The starting design was a 63-residue minibinder against the HTH-type transcriptional regulator AbgR from Budvicia aquatica. It sat with its second strand paired along a target strand and its helix lying over a largely hydrophobic patch nearby. All structures and binding effects here were computed, not measured.

Target sequence: MTIVELRQIYYVIEVAKWNSFTKAAEVINITQPSLSQQISKLEKKYNIKIFDRTTRFVVPTDLGERFIEDAKLLINAVEGFNNKVMTRQHQINGTFRIGVERVIGYLNLYSLISAFQEKFPDVVITIIEGDTKNLILDMVNGVIDAAIYTNQ

Starting binder: SSNGTLFLVRVPPDDDDDDDDDDDDDIRLLVRARNEEQALEIVRGLYSDDDIDVVAYLRFRDA

Structure prediction before any mutation:
């Protein structure tokens, strides 16, 4: 089984988010050469190219896009593990991941986040949007901790 | 269990429409929690409504 380092997975996600090694390195607080080296090491381990670096802009390859989608699921599962460890004693701590159906408006969501953070100030809230079916699957698979939807 | 129990919680519609049948606009939450008390604590962190009900729960067995 190939052993993957979680920091390398996180780095790939950040480069994809910003489409830039330089910007991602700033956000992560490491040097750009170090970031590039870690991603190249990961690419060599799997014998794939995740990013196309032959152009002026950094973009994922076709295999890279699939890799990034799977990488996001992996990181969410790791955060789910951390949250389970932190909440075992009737306290809501760490990262709390909330899936919200798209039809619920963003303005209502800001009010909900504000109220929740007042009650649980030590919690980092992460929001995803999705269809009800996908949100329920994400709940079952431990990707999110709560799902909010309407009974349509 | 390590995956916890999933609690289905209903937040009823505004008081202005309380006389109607079950409304398609009900807010539903599916929340992972150790028990009903924690599930209600989580939902009351999101919605400050006294009429919040746990409607069902699903317990998953570790495979």
């Amino acid at each position: 089984m190939t052993i993957v380092e979680l920091r390398q997975i996180y780095y790939v996600i950040e480069v994809a988010k910003w489409n830039s090694f330089t910007k991602a390195a700033e956000v992560i607080n490491i040097t750009q050469p170090s970031l590039s080296q870690q991603i190249s090491k990961l690419e060599k381990k799997y014998n794939i190219k995740i990013f196309d670096r032959t152009t002026r802009f950094v973009v994922p390859t076709d295999l890279g896009e699939r890799f990034i989608e799977d990488a996001k699921l992996l990181i969410n599962a790791v955060e789910g593990f951390n949250n389970k460890v932190m909440t075992r004693q009737h306290q809501i701590n760490g990262t709390f991941r909330i899936g919200v159906e798209r039809v619920i408006g963003y303005l209502n969501l800001y009010s909900l986040i504000s109220a929740f953070q007042e009650k649980f100030p030590d919690v980092v809230i992460t929001i995803i949007e999705g269809d009800t079916k996908n949100l329920i699957l994400d709940m079952v698979n431990g990707v999110i901790d709560a799902a909010i939807y309407t009974n349509q | 269990s390590s995956n916890g129990t999933l609690f289905l919680v209903r937040v009823p519609p505004d008081d202005d429409d309380d006389d109607d049948d079950d409304d398609d606009d009900d807010i539903r939450l599916l929340v992972r929690a150790r028990n009903e008390e924690q599930a209600l604590e989580i939902v009351r962190g999101l919605y400050s409504d006294d009429d919040i009900d746990v409607v069902a729960y699903l317990r998953f067995r570790d495979a």

The binder's Arg28, Leu30 and Arg32 formed backbone hydrogen bonds with the target's Tyr149, Ala147 and Asp145. From the helix, Ile42 and Leu46 rested against the target's Ile92, Phe96, Leu112 and Phe116. Each step mutated the best design so far, called the reference. Residues numbered above 63 always belong to the target.

## Step 1: I27F/R32I/I42L/L46N

The binder with I27F/R32I/I42L/L46N was predicted to underperform the reference badly. It could not be placed reliably on the target. Isoleucine cannot make Arg32's salt bridge to the target's Asp145, and Asn46 brought a polar amide where leucine had met Leu112 and Phe116. Either could have hurt, though neither was tested alone.

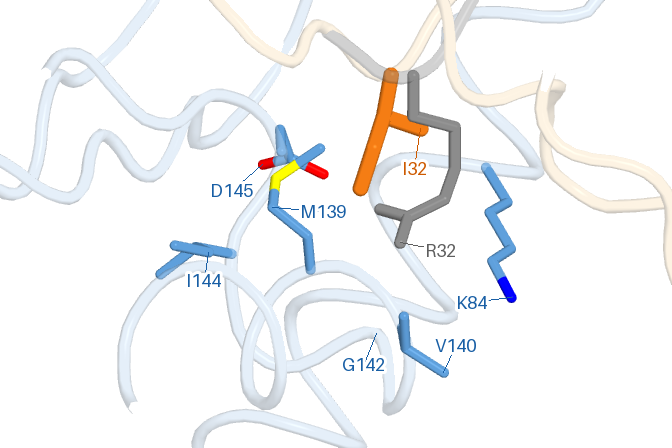
R32I laid onto the earlier pose near Met139, Ile144 and Asp145, with the old side chain gray, the new one orange and target residues blue. Here and below, any dashes link polar atoms that lie close in one sampled model; the text counts only contacts that most of the models share.

## Step 2: S2Q/L6W/L30I

Checked in silico, S2Q/L6W/L30I looked like a large downgrade. No dependable pose emerged. Ser2 had no steady contact, but Leu6 and Leu30 had leaned on the target's Val140 and Met139. Tryptophan's bulk or isoleucine's branching near the backbone may have spoiled that fit.

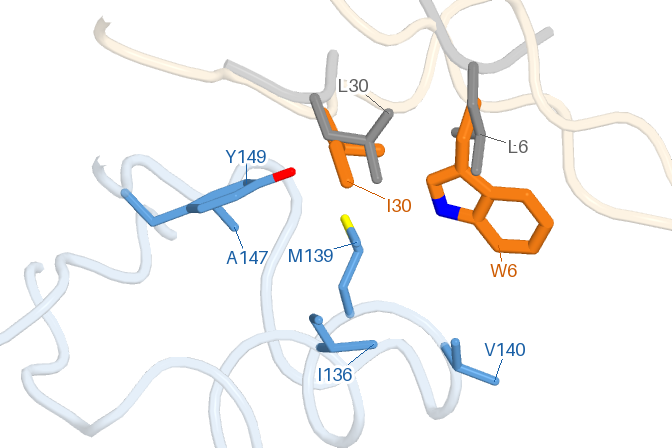
L30I and L6W with the target's Ile136, Met139 and Val140.

## Step 3: D24E/E41Y

The D24E/E41Y variant, set against the reference, was predicted to be a stronger binder. On the helix, Glu41 had touched the target's Phe120. Tyr41 spread across Met86, Thr87, His90, Ile92, Lys119 and Phe120, and its backbone hydrogen-bonded to Lys119. Elsewhere, Ile27 settled against the target's Ile104, while Arg34 and Gln38 gained hydrogen bonds.

Loop residue 24 only grazed the target before and after, so the likelier explanation is an aromatic ring covering a broad, partly nonpolar surface. Both mutations entered the reference.

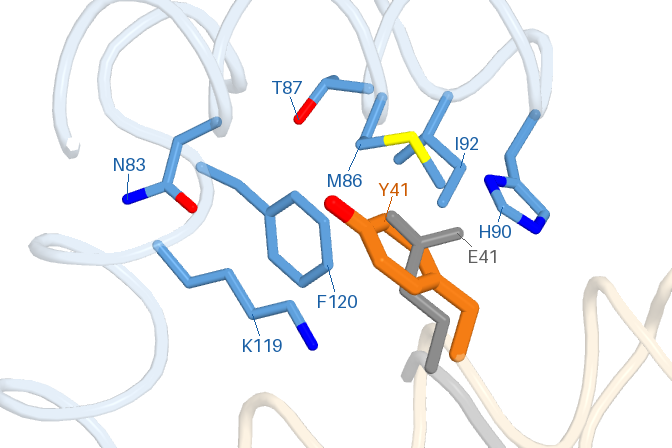
E41Y among the target's Met86, Thr87, His90, Ile92, Lys119 and Phe120.

## Step 4: I27Q/Q38T/Y47G

It seemed from the modelling that I27Q/Q38T/Y47G left affinity far lower. The variant found no convincing position. Ile27 had contacted the target's Ile104, Gln38 had hydrogen-bonded to the His90 backbone, and Tyr47 had covered Leu112 and Ile148. A polar replacement, a shorter one and a deleted side chain plausibly undermined all these sites together.

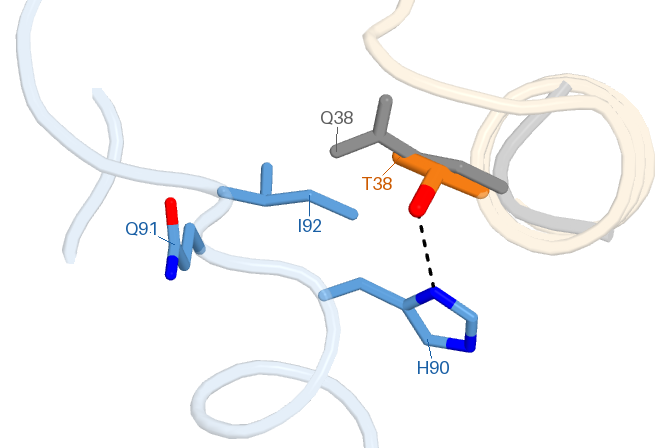
Q38T beside the target's His90, Gln91 and Ile92.

## Step 5: D23H/V31L/Y41E

With D23H/V31L/Y41E included, the binder was expected to underperform the reference. Its placement was uncertain. Asp23 and Val31 had only skimmed the target, so giving up Tyr41's broad footprint is the obvious suspect. Yet the starting design had docked with Glu41, which suggests the other mutations mattered too.

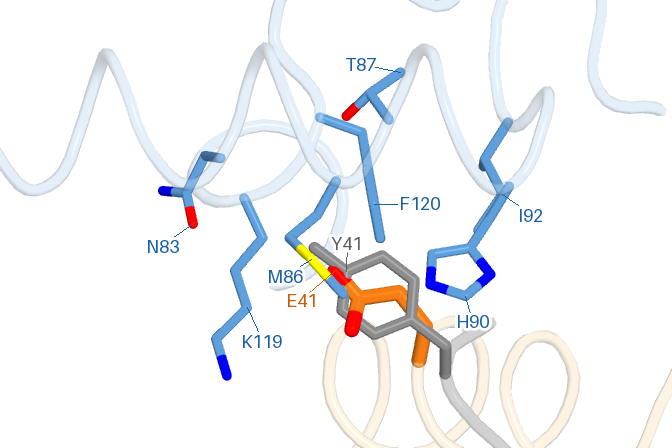
Y41E with the target's Thr87, His90, Lys119 and Phe120.

## Step 6: Y41K/G45S

The binder with Y41K/G45S was predicted to fall far short of the reference. It had no trustworthy pose. Lysine replaced the ring with a positive charge near the target's own Lys119. Gly45 had made a backbone hydrogen bond with the target's Phe116, an approach that may leave little room even for serine.

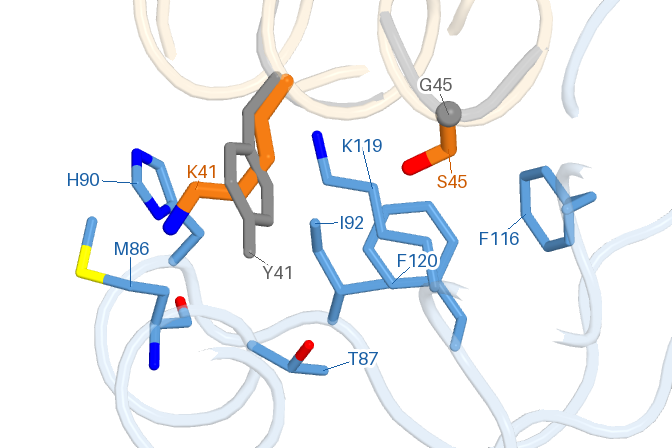
Y41K and G45S laid onto the earlier pose near the target's Phe116, Lys119 and Phe120.

## Step 7: L30F

In silico, L30F looked like a downgrade. Phe30 kept leucine's contact with the target's Met139 and its backbone bond to Ala147, and also reached Ile136 and Tyr149. However, Ile27 lost the target's Ile104 and Tyr47 lost Ile148. The larger ring apparently shifted the binder, so a local gain cost contacts elsewhere.

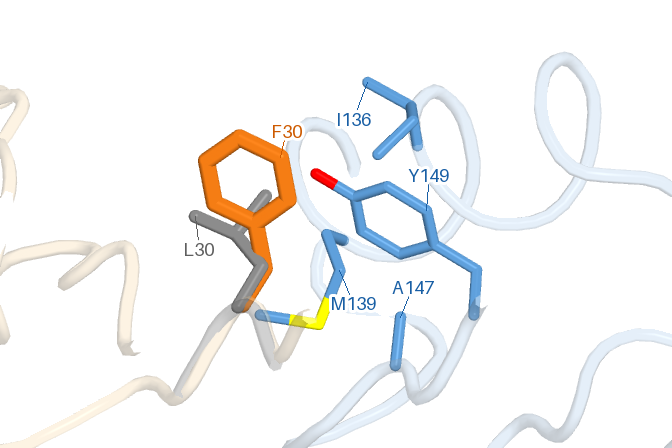
L30F with the target's Ile136, Met139, Ala147 and Tyr149.

## Step 8: R32H/Y41D

Set against the reference, R32H/Y41D was computed to be a much weaker binder. Its position on the target was unresolved. Histidine lacks the reach that let Arg32 hydrogen-bond to the target's Met139 backbone, and a short, charged aspartate cannot cover Tyr41's surface. Both strand and helix may have lost their hold.

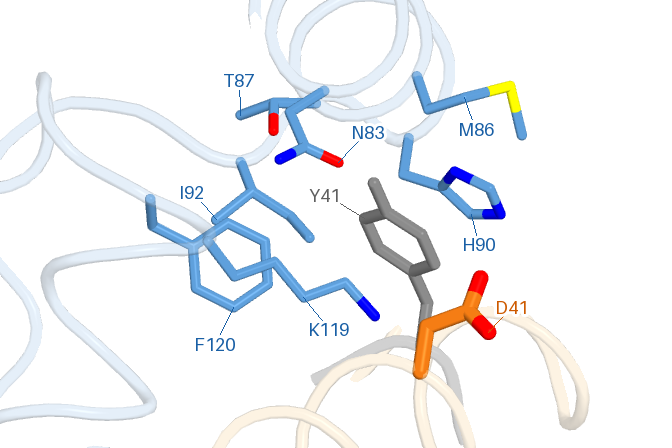
Y41D laid onto the earlier pose near the target's His90, Ile92, Lys119 and Phe120.

## Step 9: R44H

It appeared that R44H left predicted affinity higher. This helix residue only brushed the target's Lys119 in either form, so the contacts do not explain the gain. Removing a positive charge near a lysine may have eased repulsion. His44 was carried forward.

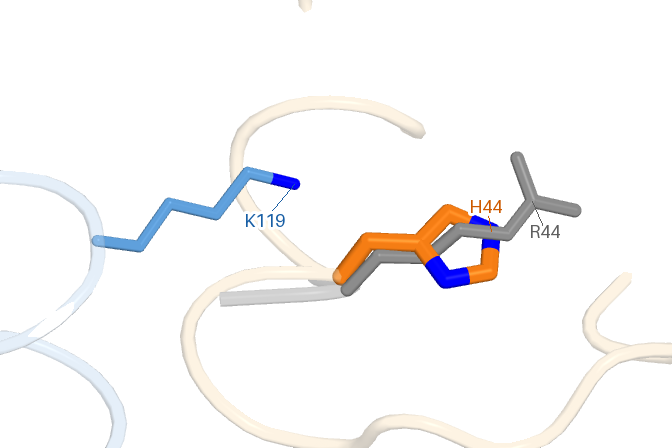
R44H beside the target's Lys119.

## Step 10: L29V/D49R/D62P

Carrying L29V/D49R/D62P, the binder was expected to outbind the reference. Val29 met the target's Ile148 as leucine had, and loop positions 49 and 62 still had no steady contact. Val31 gained contact with the target's Ala146, and Arg32 bonded to the Ile144 backbone, although it also neared the like-charged Arg97. Leu46 lost Ile98.

Valine favors strands and may have helped the pairing, but no mutation was isolated. All three were kept.

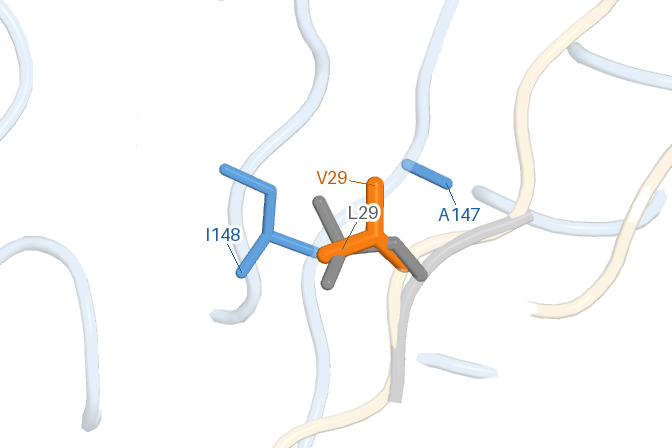
L29V with the target's Ala147 and Ile148.

## Step 11: D26G/V29I/Y41L/H44N

The binder with D26G/V29I/Y41L/H44N was predicted to trail the reference. Of Tyr41's target partners, Leu41 retained only Phe120, suggesting that hydrophobicity alone cannot replace the ring. Gly26 lost the backbone bond to the target's Asn151, while Ile29 still met Ile148. Asn44 gained hydrogen bonds to Lys119, evidently not enough to compensate.

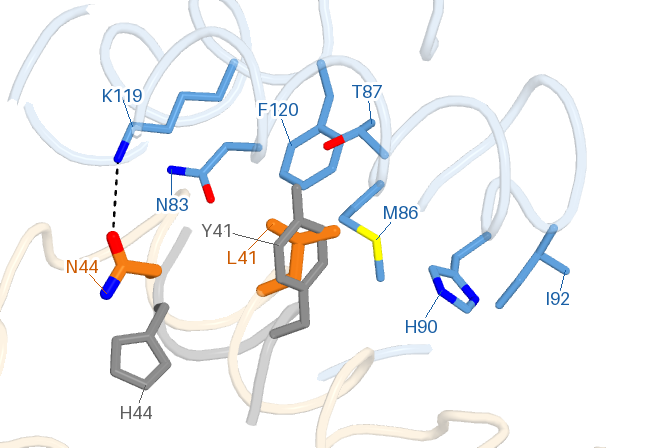
Y41L and H44N with the target's His90, Ile92, Lys119 and Phe120.

## Step 12: R28F

Checked computationally, R28F looked like a severe downgrade. Arg28 had paired its backbone with the target's Tyr149 and rested against that residue, whereas the variant could not be docked with any certainty. Since this mutation came alone, the position seems to suit a long, flexible, positive side chain better than a rigid ring.

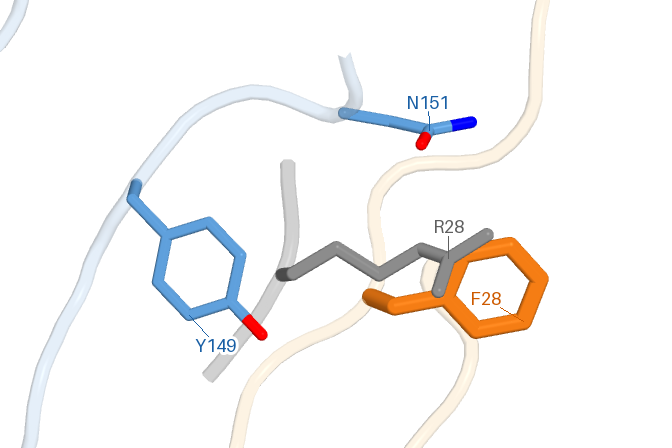
R28F laid onto the earlier pose near the target's Tyr149 and Asn151.

## Step 13: S2D/H44N/Y47F/S48P

The S2D/H44N/Y47F/S48P variant was modelled as a stronger binder than the reference. Asn44 hydrogen-bonded to the target's Lys119, which histidine had scarcely reached. Phe47 kept Leu112 and Ile148 and added Leu107, a nonpolar cluster that may prefer a ring without a hydroxyl. Asp2 had no steady contact, and Pro48 just grazed the target's Ala115.

There were costs, with Tyr41 losing the target's Met86 and Ile92, and Leu46 losing Ile148. The four mutations advanced together, with their individual shares unknown.

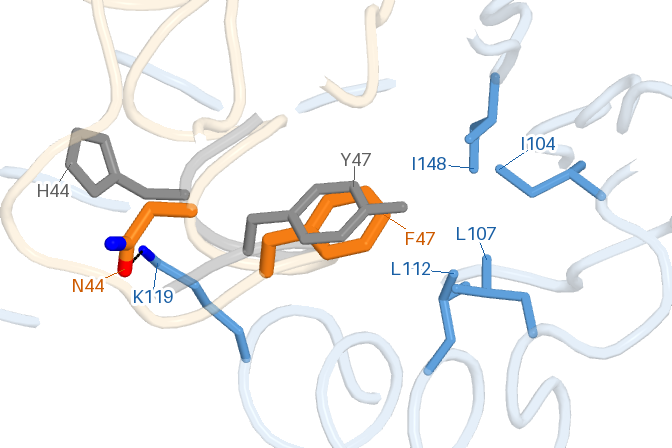
Y47F and H44N with the target's Leu107, Leu112, Lys119 and Ile148.

## Step 14: I42L/F47T

The calculations suggested that I42L/F47T left affinity lower. Leu42 held the target's Ile92 and Phe96 but lost Phe116. Thr47, in the loop after the helix, gave up all of phenylalanine's steady contacts, probably because it is too small and polar for that cluster.

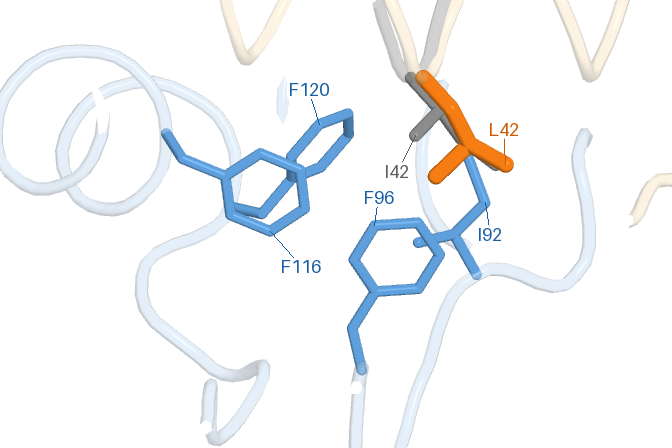
I42L with the target's Ile92, Phe96, Phe116 and Phe120.

## Step 15: R28K/V29I/L30M/P48A

With R28K/V29I/L30M/P48A in place, the binder was expected to lag behind the reference. The strand pairing survived, Ile29 stayed on the target's Ile148, Lys28 added a hydrogen bond to Asn151, and Met30 reached Ile136. Ala48 lost only a faint touch on Ala115. These contacts do not account for the decline.

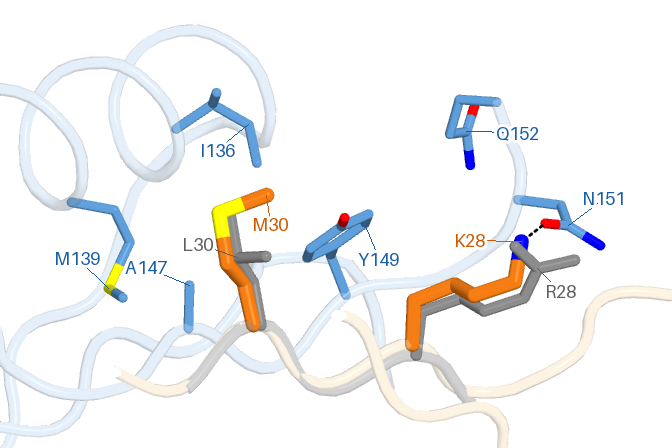
L30M and R28K with the target's Ile136, Met139, Tyr149 and Asn151.

## Step 16: N3H/L30V/R32F/F47L

The binder with N3H/L30V/R32F/F47L was predicted to perform far below the reference. Phe32 kept the backbone pairing with the target's Asp145 and lay against Met139, but lost the salt bridge and the hydrogen bonds to the Met139 and Ile144 backbones. Leu47 was left merely skimming Leu107. Val30 kept its contacts and added Tyr149, and position 3 stayed out of contact, so the losses at 32 and 47 are the likelier causes.

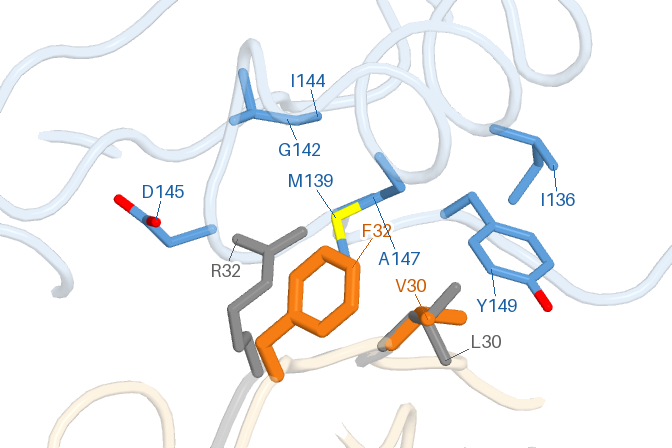
L30V and R32F with the target's Met139, Ile144, Asp145 and Tyr149.

## Step 17: F60M

Checked in silico, F60M looked like a wash. On the binder's third strand, methionine met the target's Val140 just as phenylalanine had, suggesting that either nonpolar side chain serves. The reference kept Phe60.

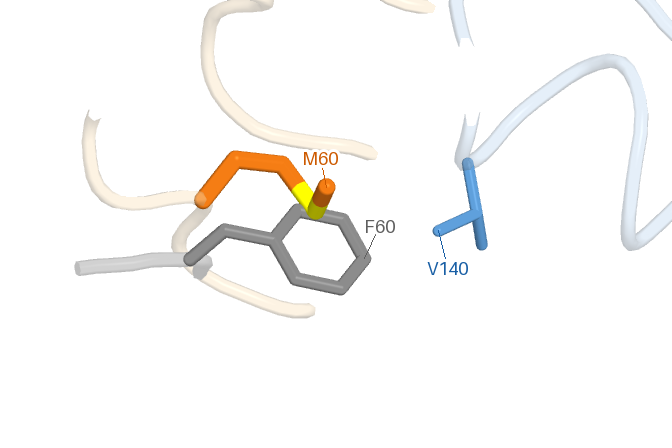
F60M beside the target's Val140.

## The final design

The best design was the one from step 13, carrying S2D/D24E/L29V/E41Y/R44N/Y47F/S48P/D49R/D62P relative to the start. It was predicted to bind far better than the starting design, with a confidently modelled interface.

Final binder: SDNGTLFLVRVPPDDDDDDDDDDEDDIRVLVRARNEEQALYIVNGLFPRDDIDVVAYLRFRPA

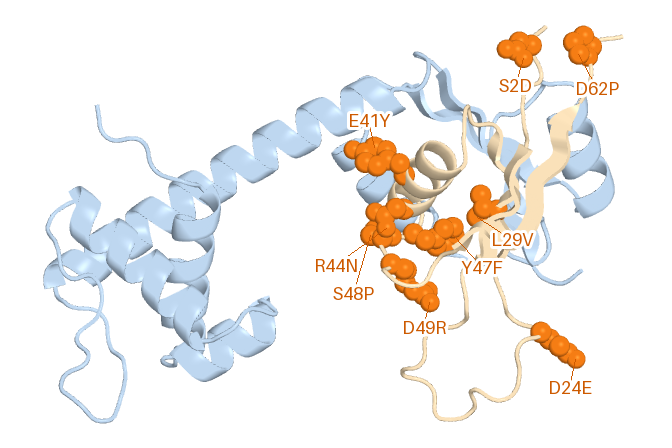
The whole final complex, with the target pale blue, the binder pale orange and side chains that differ from the start as orange spheres.

## What this target wants

The predictions favor a binder strand paired with the target's Asp145 to Tyr149. Along it, they favor Arg28 against Tyr149, a moderately sized Leu30 against Met139, and Arg32 for its salt bridge and hydrogen bonds. Aliphatic residues at 27, 29 and 31 meet the target's Ile104, Ile148 and Ala146, while nonpolar residues at 6 and 60 cover Val140.

On the helix, the predictions favor Tyr41 between the target's Thr87, His90, Lys119 and Phe120, with Ile42, Gly45 and Leu46 close against Phe116. Neutral polar side chains at 38 and 44 supply hydrogen bonds, and Phe47 covers the target's Leu107, Leu112 and Ile148.

The clearest thing to avoid is phenylalanine at 28 or 30, as each lowered predicted binding on its own. Replacing Arg32, or removing the ring at 41 or 47, also consistently accompanied weaker predicted binding, though always alongside other mutations.